Biochemist: The target is a HIT domain-containing protein from Chloroflexota, possibly just one domain of it.

Target sequence: MISSSQAMNSCVTIFSEGSFAEEAYMTDFSPLEDGTFVSVLNGDAPGTVIARDVIKRFAIIECLHPEAAVHWLAIPYEPVPSIEELEKNDRERFLGLMDFAVSEAKSRADEYPALAQGFTIKFHFGAYETVPHAKLHILSSE

Starting nanobody, numbered sequentially along the chain: QVQLVESGGGLVQAGGSLRLSCAASGSVWHVTMQGWYRQAPGKQRELVAAINTFKDELYADSVKGRFTLSRDNAKNTVYLQMNSLKPEDTAVYYCNVDNTNWYWGQGTQVTVSS

The two are predicted to dock like this:
């Protein structure tokens, strides 16, 4: 059961304290540092992990309050504050995340028919989001 | 529902070879990561080998040069070829297919005698 003390972001739940069962699949991430998405990856917060690439250290998670039939976030494991900072400081890492997001969206059209109709990948430059973690939004056309 | 069936484990003498198989059935259309983990008694489960959709490969240092991942898409099967086996390789080996969920097989025992 999810704690009643949680705060809500459009895509993830922000916890003040408390944790869920440990994840069955360990990563190198620490859940101690402002890592709401990292907490989802570690199983310390509610959320659905669509994909993990433990070599490239990328993941896809579902947005809790989707704006489309498919609304996913493609994220690096590391908690870089924004996609703008990622692009500025490590362009190759940013392009790799884009490639990952595109590849995963294309490959999953059989499981998620809405993606077969088309999708948008978008991100925000210059704006600080509530969750300071670089992310690409994958949104199905419907 | 996805089922993973590991096979190919057993008892082998040091220096020998085994080929582990992980056959997947059910609704497994896309696999982001394929890999093998192992766990010896009293130790933590450790990554042995993994491959992603970009064909990047990762091997534990202890198995580099001796173990090789491969897959046969027609049979929906992932293999771990284990050569030059050592007693230290004795463990239960688990297949992992990281599609849309965390999914593990039941494990297959590998025992390497000296």
């Amino acid at each position: 059961m999810i704690s009643s003390s949680q705060a809500m972001n459009s895509c993830v739940t922000i916890f003040s304290e408390g944790s869920f069962a440990e994840e069955a699949y360990m990563t190198d991430f620490s859940p101690l540092e402002d890592g709401t998405f990292v907490s989802v990856l570690n199983g310390d917060a509610p959320g659905t992990v669509i994909a993990r690439d433990v070599i490239k250290r990328f993941a896809i998670i579902e947005c809790l309050h989707p704006e489309a039939a498919v609304h996913w976030l493609a994220i690096p494991y590391e908690p870089v504050p924004s996609i703008e900072e990622l692009e500025k400081n490590d362009r190759e890492r940013f392009l790799g995340l884009m490639d990952f997001a595109v590849s995963e969206a294309k490959s999953r059209a059989d499981e998620y028919p809405a993606l077969a109709q088309g999708f948008t990948i978008k991100f925000h430059f210059g704006a600080y989001e509530t969750v300071p973690h670089a992310k690409l939004h994958i949104l199905s056309s419907e | 529902q996805v089922q993973l069936v590991e096979s190919g484990g057993g008892l082998v003498q040091a220096g020998g070879s085994l080929r582990l198989s992980c056959a997947a059935s059910g609704s497994v259309w896309h696999v982001t990561m394929q890999g093998w983990y192992r766990q010896a008694p009293g130790k933590q489960r450790e990554l042995v080998a993994a491959i992603n959709t970009f064909k990047d490969e990762l091997y534990a240092d202890s198995v580099k040069g001796r173990f090789t991942l491969s897959r046969d898409n027609a049979k929906n099967t992932v293999y771990l070829q284990m050569n030059s086996l050592k007693p230290e390789d004795t463990a239960v080996y688990y297949c992992n297919v990281d599609n849309t969920n965390w999914y593990w097989g039941q494990g297959t025992q590998v025992t390497v005698s000296s």

Where is the site?

Structural biologist: It spans the target's strand and loop from V49 to K56 and a helical face carrying E104, S107 and R108. Every structure and binding outcome here is computed, not measured.

Biochemist: The first trial is F54Y in the binder's CDR2, where phenylalanine packs against target K56 and F100.

Structural biologist: Predicted affinity rises, making this the working design. Tyrosine keeps the K56 contact, and its hydroxyl may help by hydrogen-bonding to target D99. Binder T100 also gains hydrogen bonds to target R108 and E111.

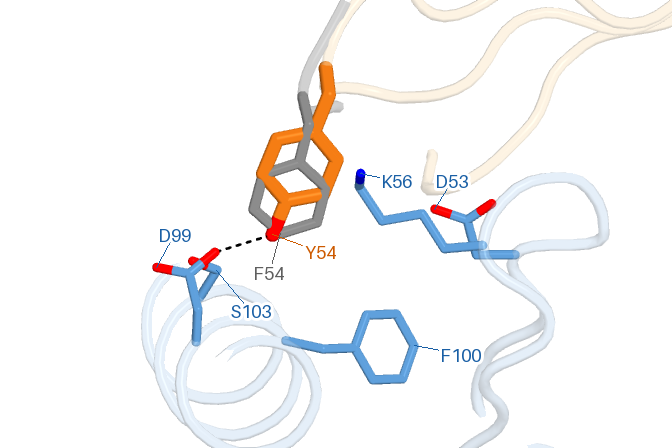
F54Y near K56, D99 and F100, with the old side chain gray, the new one orange and target residues blue. Here and below, any dashes link polar atoms that lie close in one sampled model; some don't hold up in repeat predictions, and the text doesn't count them.

Biochemist: What about T100L in CDR3? Besides those bonds, the threonine rests against target Y112.

Structural biologist: The modelled interaction gets much weaker, with no reliable pose. Leucine has no hydroxyl to offer those charged partners, which probably matters.

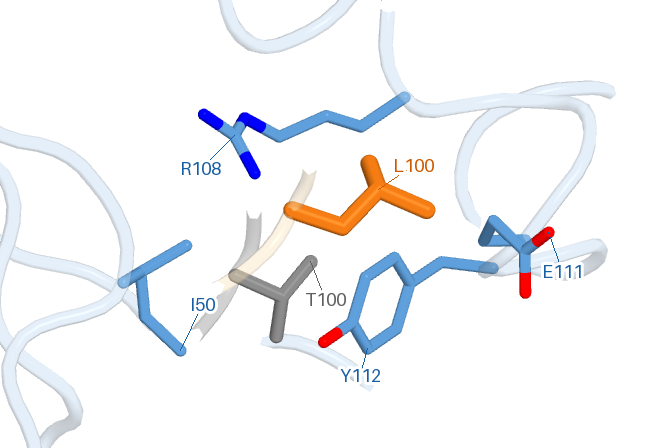
T100L beside target R108, E111 and Y112.

Biochemist: And D98R in CDR3? The aspartate touches target A51 and R52 and hydrogen-bonds to the R52 backbone.

Structural biologist: Predicted affinity falls sharply, and the binder's placement becomes uncertain. A long, positive side chain likely sits badly near the target's arginines.

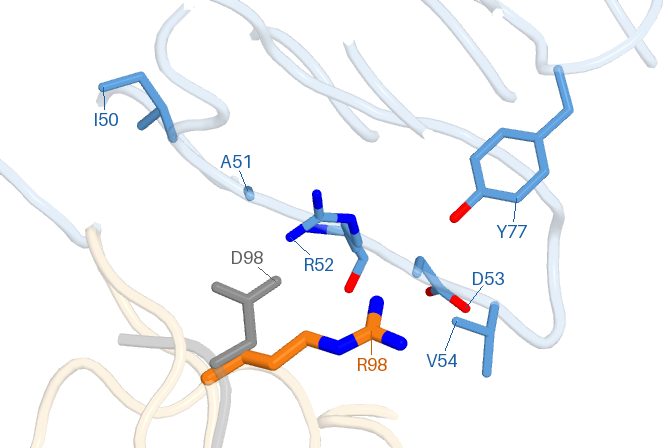
D98R laid onto the earlier pose, near target A51, R52 and D53.

Biochemist: Next, T32I with E57G. In CDR1, T32 contacts target A51, D53 and E104 and hydrogen-bonds to E104 and R108. In CDR2, E57 only grazes target I55.

Structural biologist: The modelled interaction weakens greatly, leaving no dependable pose. I suspect the lost threonine hydroxyl, but the two changes can't be separated.

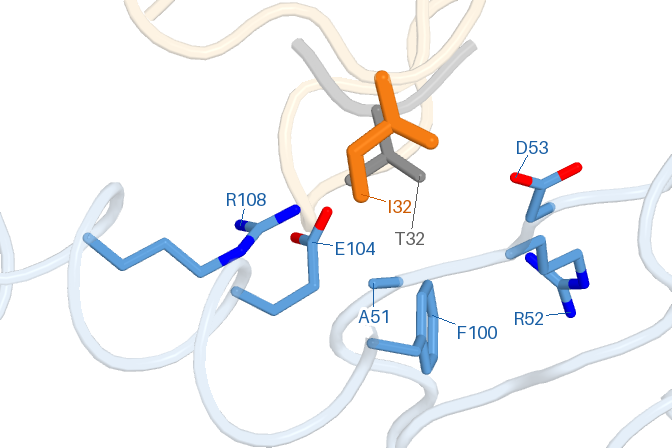
T32I laid onto the earlier pose, near target D53, E104 and R108.

Biochemist: How about D56M with L58Y in CDR2? Both original residues lean on target I55, and D56 forms a salt bridge with target K56.

Structural biologist: Predicted affinity holds about level, so neither is kept. Both new residues touch I55, and methionine also lies against K56, perhaps offsetting the lost bridge.

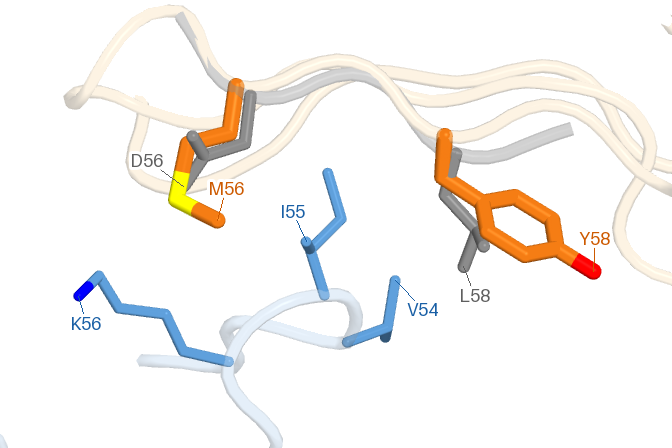
D56M and L58Y beside target I55 and K56.

Biochemist: And D56W alone, replacing that aspartate beside target I55 and K56?

Structural biologist: There is a large fall in predicted affinity, and no convincing pose. Since the methionine variant manages without the charge, the rigid, bulky ring is the likelier problem.

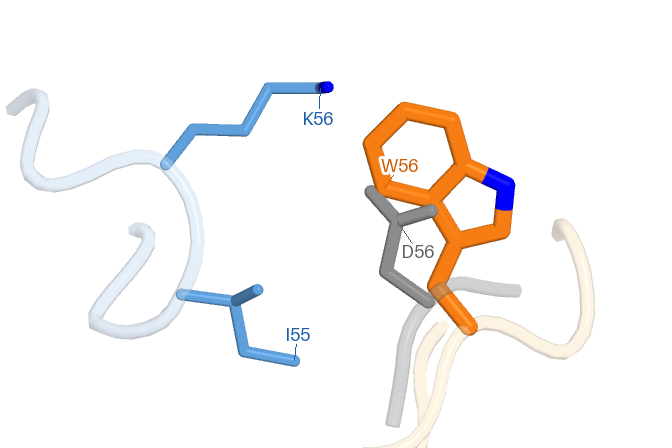
D56W laid onto the earlier pose, beside target I55 and K56.

Biochemist: What does T32Q do to the threonine's bonds with target E104 and R108?

Structural biologist: The modelled interaction becomes far weaker, and the pose is unreliable. Glutamine can hydrogen-bond, but may be too long for this spot.

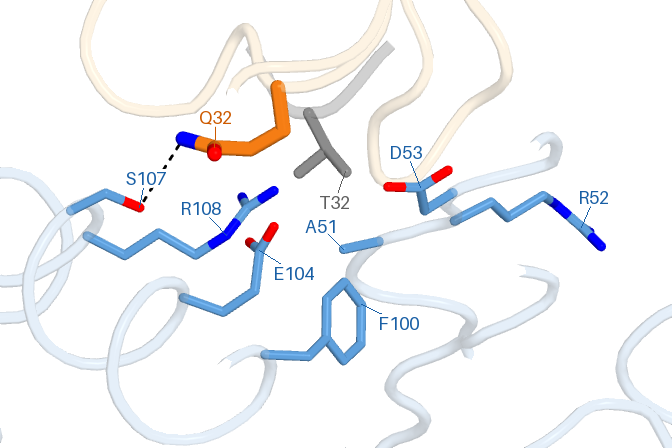
T32Q near target D53, E104 and R108.

Biochemist: Then T32A, a smaller residue between the same partners?

Structural biologist: Predicted affinity falls, though less steeply, again without a trustworthy pose. Alanine should fit but cannot make those bonds, suggesting that size and hydroxyl both matter.

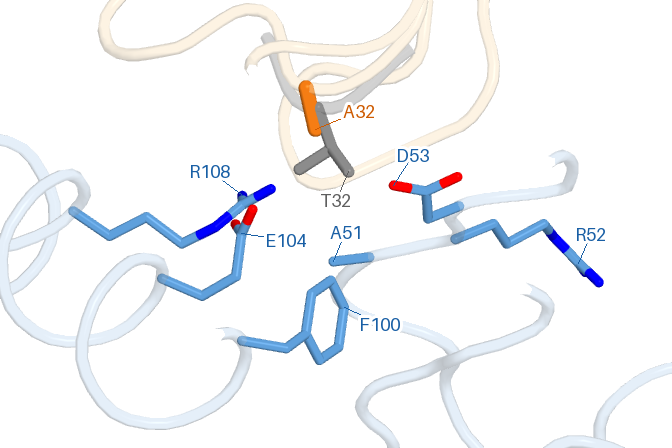
T32A near target A51, E104 and R108.

Biochemist: Now N52L with D56F. In CDR2, N52 hydrogen-bonds to target D53 and touches it and I55, while D56 pairs with target K56.

Structural biologist: Together they make the modelled interaction much weaker, and no pose is credible. Either the lost polar contacts or the added ring could be responsible.

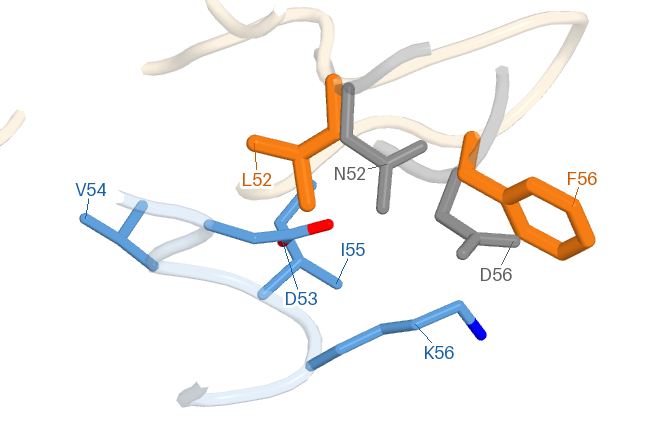
N52L and D56F laid onto the earlier pose, near target D53, I55 and K56.

Biochemist: What about M33S in CDR1? Methionine lies across target D53, V54 and I55.

Structural biologist: The modelled interaction gets stronger, and the change joins F54Y in the working design. Serine hydrogen-bonds to the target backbone at R52 and V54, probably letting the binder settle closer. Binder A50 now reaches target I55, and binder T32 shifts from target A51 to R52. Binder Y54 gains target S103 but loses its bond to D99, and binder T100 loses its bond to R108.

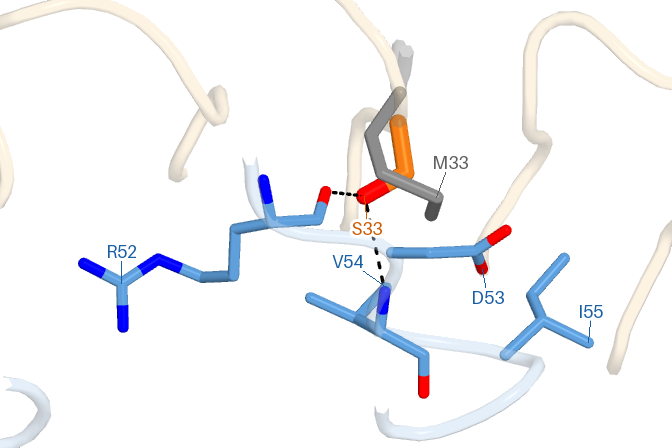
M33S beside target R52, D53, V54 and I55.

Biochemist: And S33W, replacing the serine that makes those backbone bonds?

Structural biologist: Predicted affinity drops steeply, with no settled pose. Tryptophan likely cannot fit so near the target's main chain.

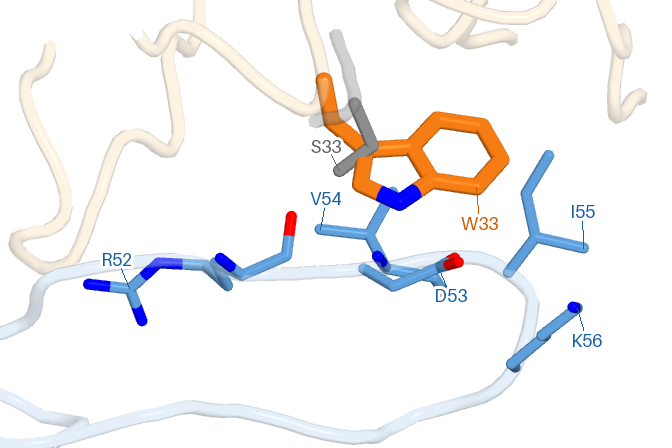
S33W laid onto the earlier pose, near target R52, D53 and V54.

Biochemist: How does T32Q fare with S33 present? The threonine now touches target R52, D53 and E104, still bonding to E104 and R108.

Structural biologist: Again the modelled interaction is far weaker and the pose doubtful. Shrinking its neighbour apparently does nothing to accommodate glutamine.

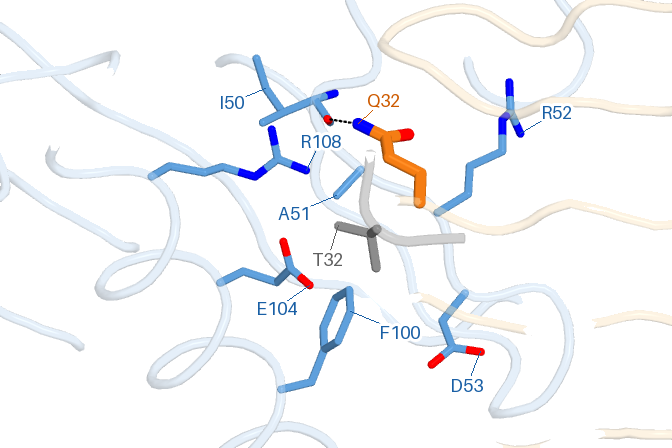
T32Q near target R52, E104 and R108.

Biochemist: And T32Y, among those same contacts?

Structural biologist: Predicted affinity falls a long way, without a reliable placement. Tyrosine has a hydroxyl, but presumably holds it much too far out.

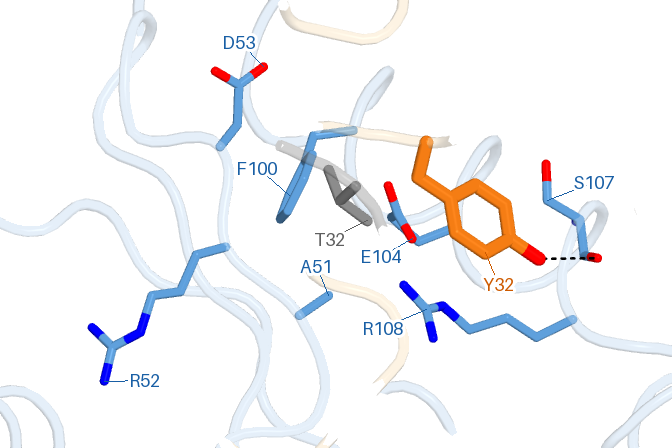
T32Y near target D53, E104 and R108.

Biochemist: Next, W29R in CDR1 with N99W in CDR3. Neither original residue has a steady target contact in the working design.

Structural biologist: Predicted affinity rises, and both are carried forward. R29 forms a salt bridge with target E111, despite lying near the positive R108, while W99 just brushes target V49 and I50. The bridge is a plausible cause, but neither change is tested alone.

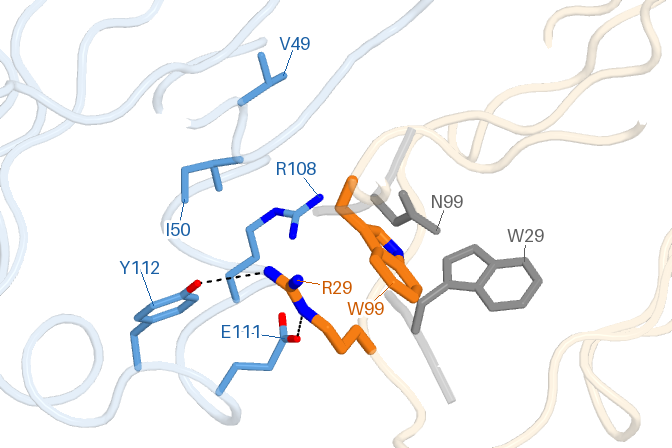
W29R and N99W with target V49, I50, R108 and E111.

Biochemist: What about S33Q? Serine bonds to the target backbone at R52 and V54 and touches D53.

Structural biologist: The modelled interaction gets weaker. Glutamine keeps the V54 bond but not the one to R52, and binder T32 loses target R52, although binder Y54 regains target F100. The longer side chain may hold the strand away.

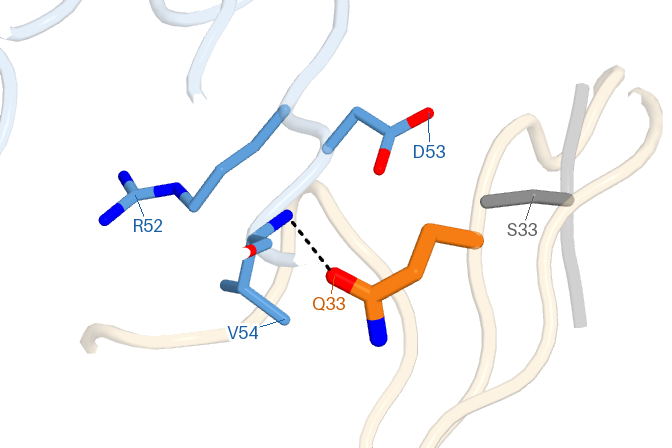
S33Q beside target R52, D53 and V54.

Biochemist: And N52K, where asparagine bonds to target D53 and touches I55?

Structural biologist: Predicted affinity falls heavily, and no clear pose emerges. Lysine might seem suited to an aspartate, but its length, or the nearby target K56, probably works against it.

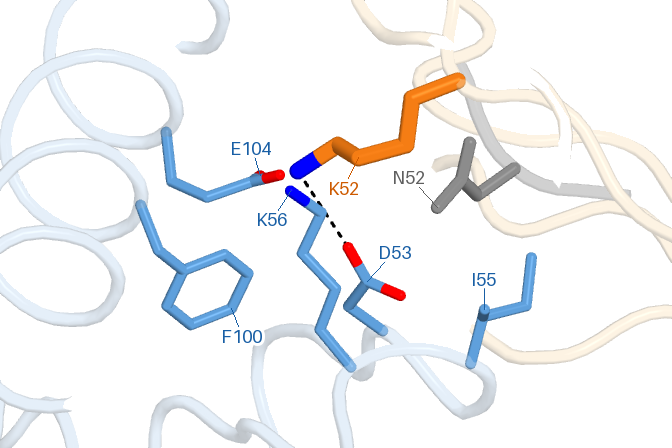
N52K laid near target D53, I55 and K56.

Biochemist: What of D98Y? Alongside its contacts with target A51 and R52, the aspartate now has a salt bridge with target R108.

Structural biologist: The modelled interaction is much weaker. Tyrosine touches target V49 and R52 and bonds to the V49 backbone, but the R108 bridge goes, as does binder R29's bridge to E111. Together with D98R, this suggests the position needs a short acid.

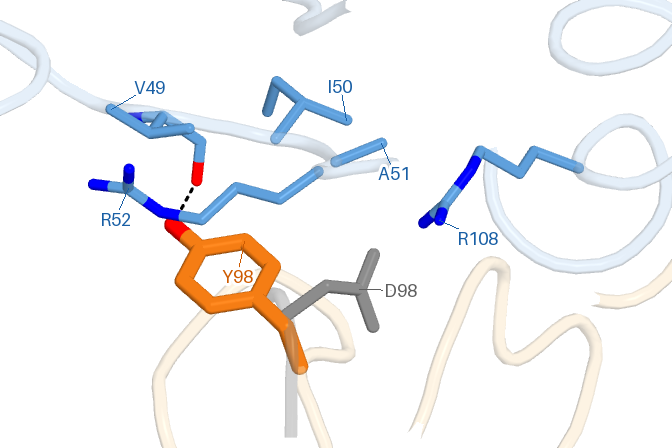
D98Y with target V49, R52 and R108.

Biochemist: Then L58Y with N101L? L58 rests on target I55, and N101 in CDR3 scarcely reaches target R52.

Structural biologist: Predicted affinity is essentially unchanged, so the working design stays. Y58 keeps the I55 contact and L101 packs against R52, but that extra packing brings no evident gain.

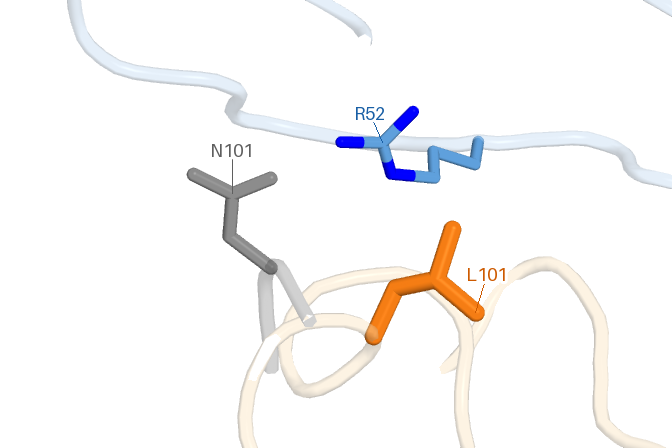
N101L beside target R52, with the old binder laid onto the new pose.

Biochemist: Which design is best overall?

Structural biologist: The one carrying W29R, M33S, F54Y and N99W. Its predicted affinity is far above the start's, though the modelled interface is only moderately confident.

Final sequence: QVQLVESGGGLVQAGGSLRLSCAASGSVRHVTSQGWYRQAPGKQRELVAAINTYKDELYADSVKGRFTLSRDNAKNTVYLQMNSLKPEDTAVYYCNVDWTNWYWGQGTQVTVSS

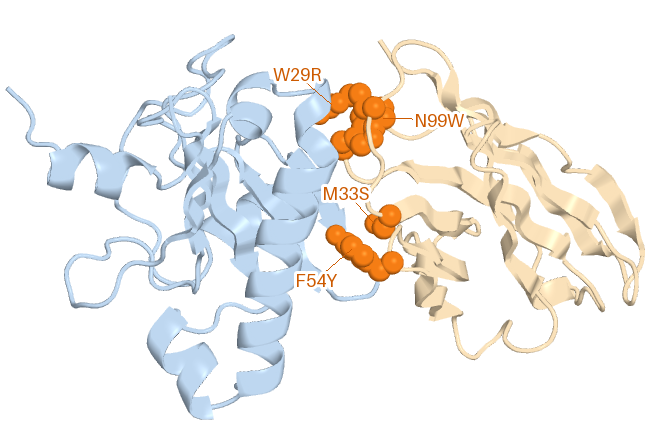
The final complex, with the target pale blue, the binder pale orange and side chains differing from the start as orange spheres.

Biochemist: So what does this target want from a binder?

Structural biologist: The predictions favor short polar side chains at the centre. Binder T32 bonds to target E104 and R108, binder S33 to the backbone of R52 and V54, binder N52 to D53, and binder D98 to R108 and the R52 backbone.

Around them, the predictions favor tyrosine at binder 54, which ends up against target S103 and bonded to E104, and threonine over leucine at binder 100. Arginine at binder 29 complements target E111, though its gain comes together with W99. Binder 56 and 58 cover target I55, and tolerate methionine and tyrosine as a pair.

Avoid longer or bulkier side chains at binder 32, 33, 52 and 98, losing the hydroxyl at 32, and large rings at 56.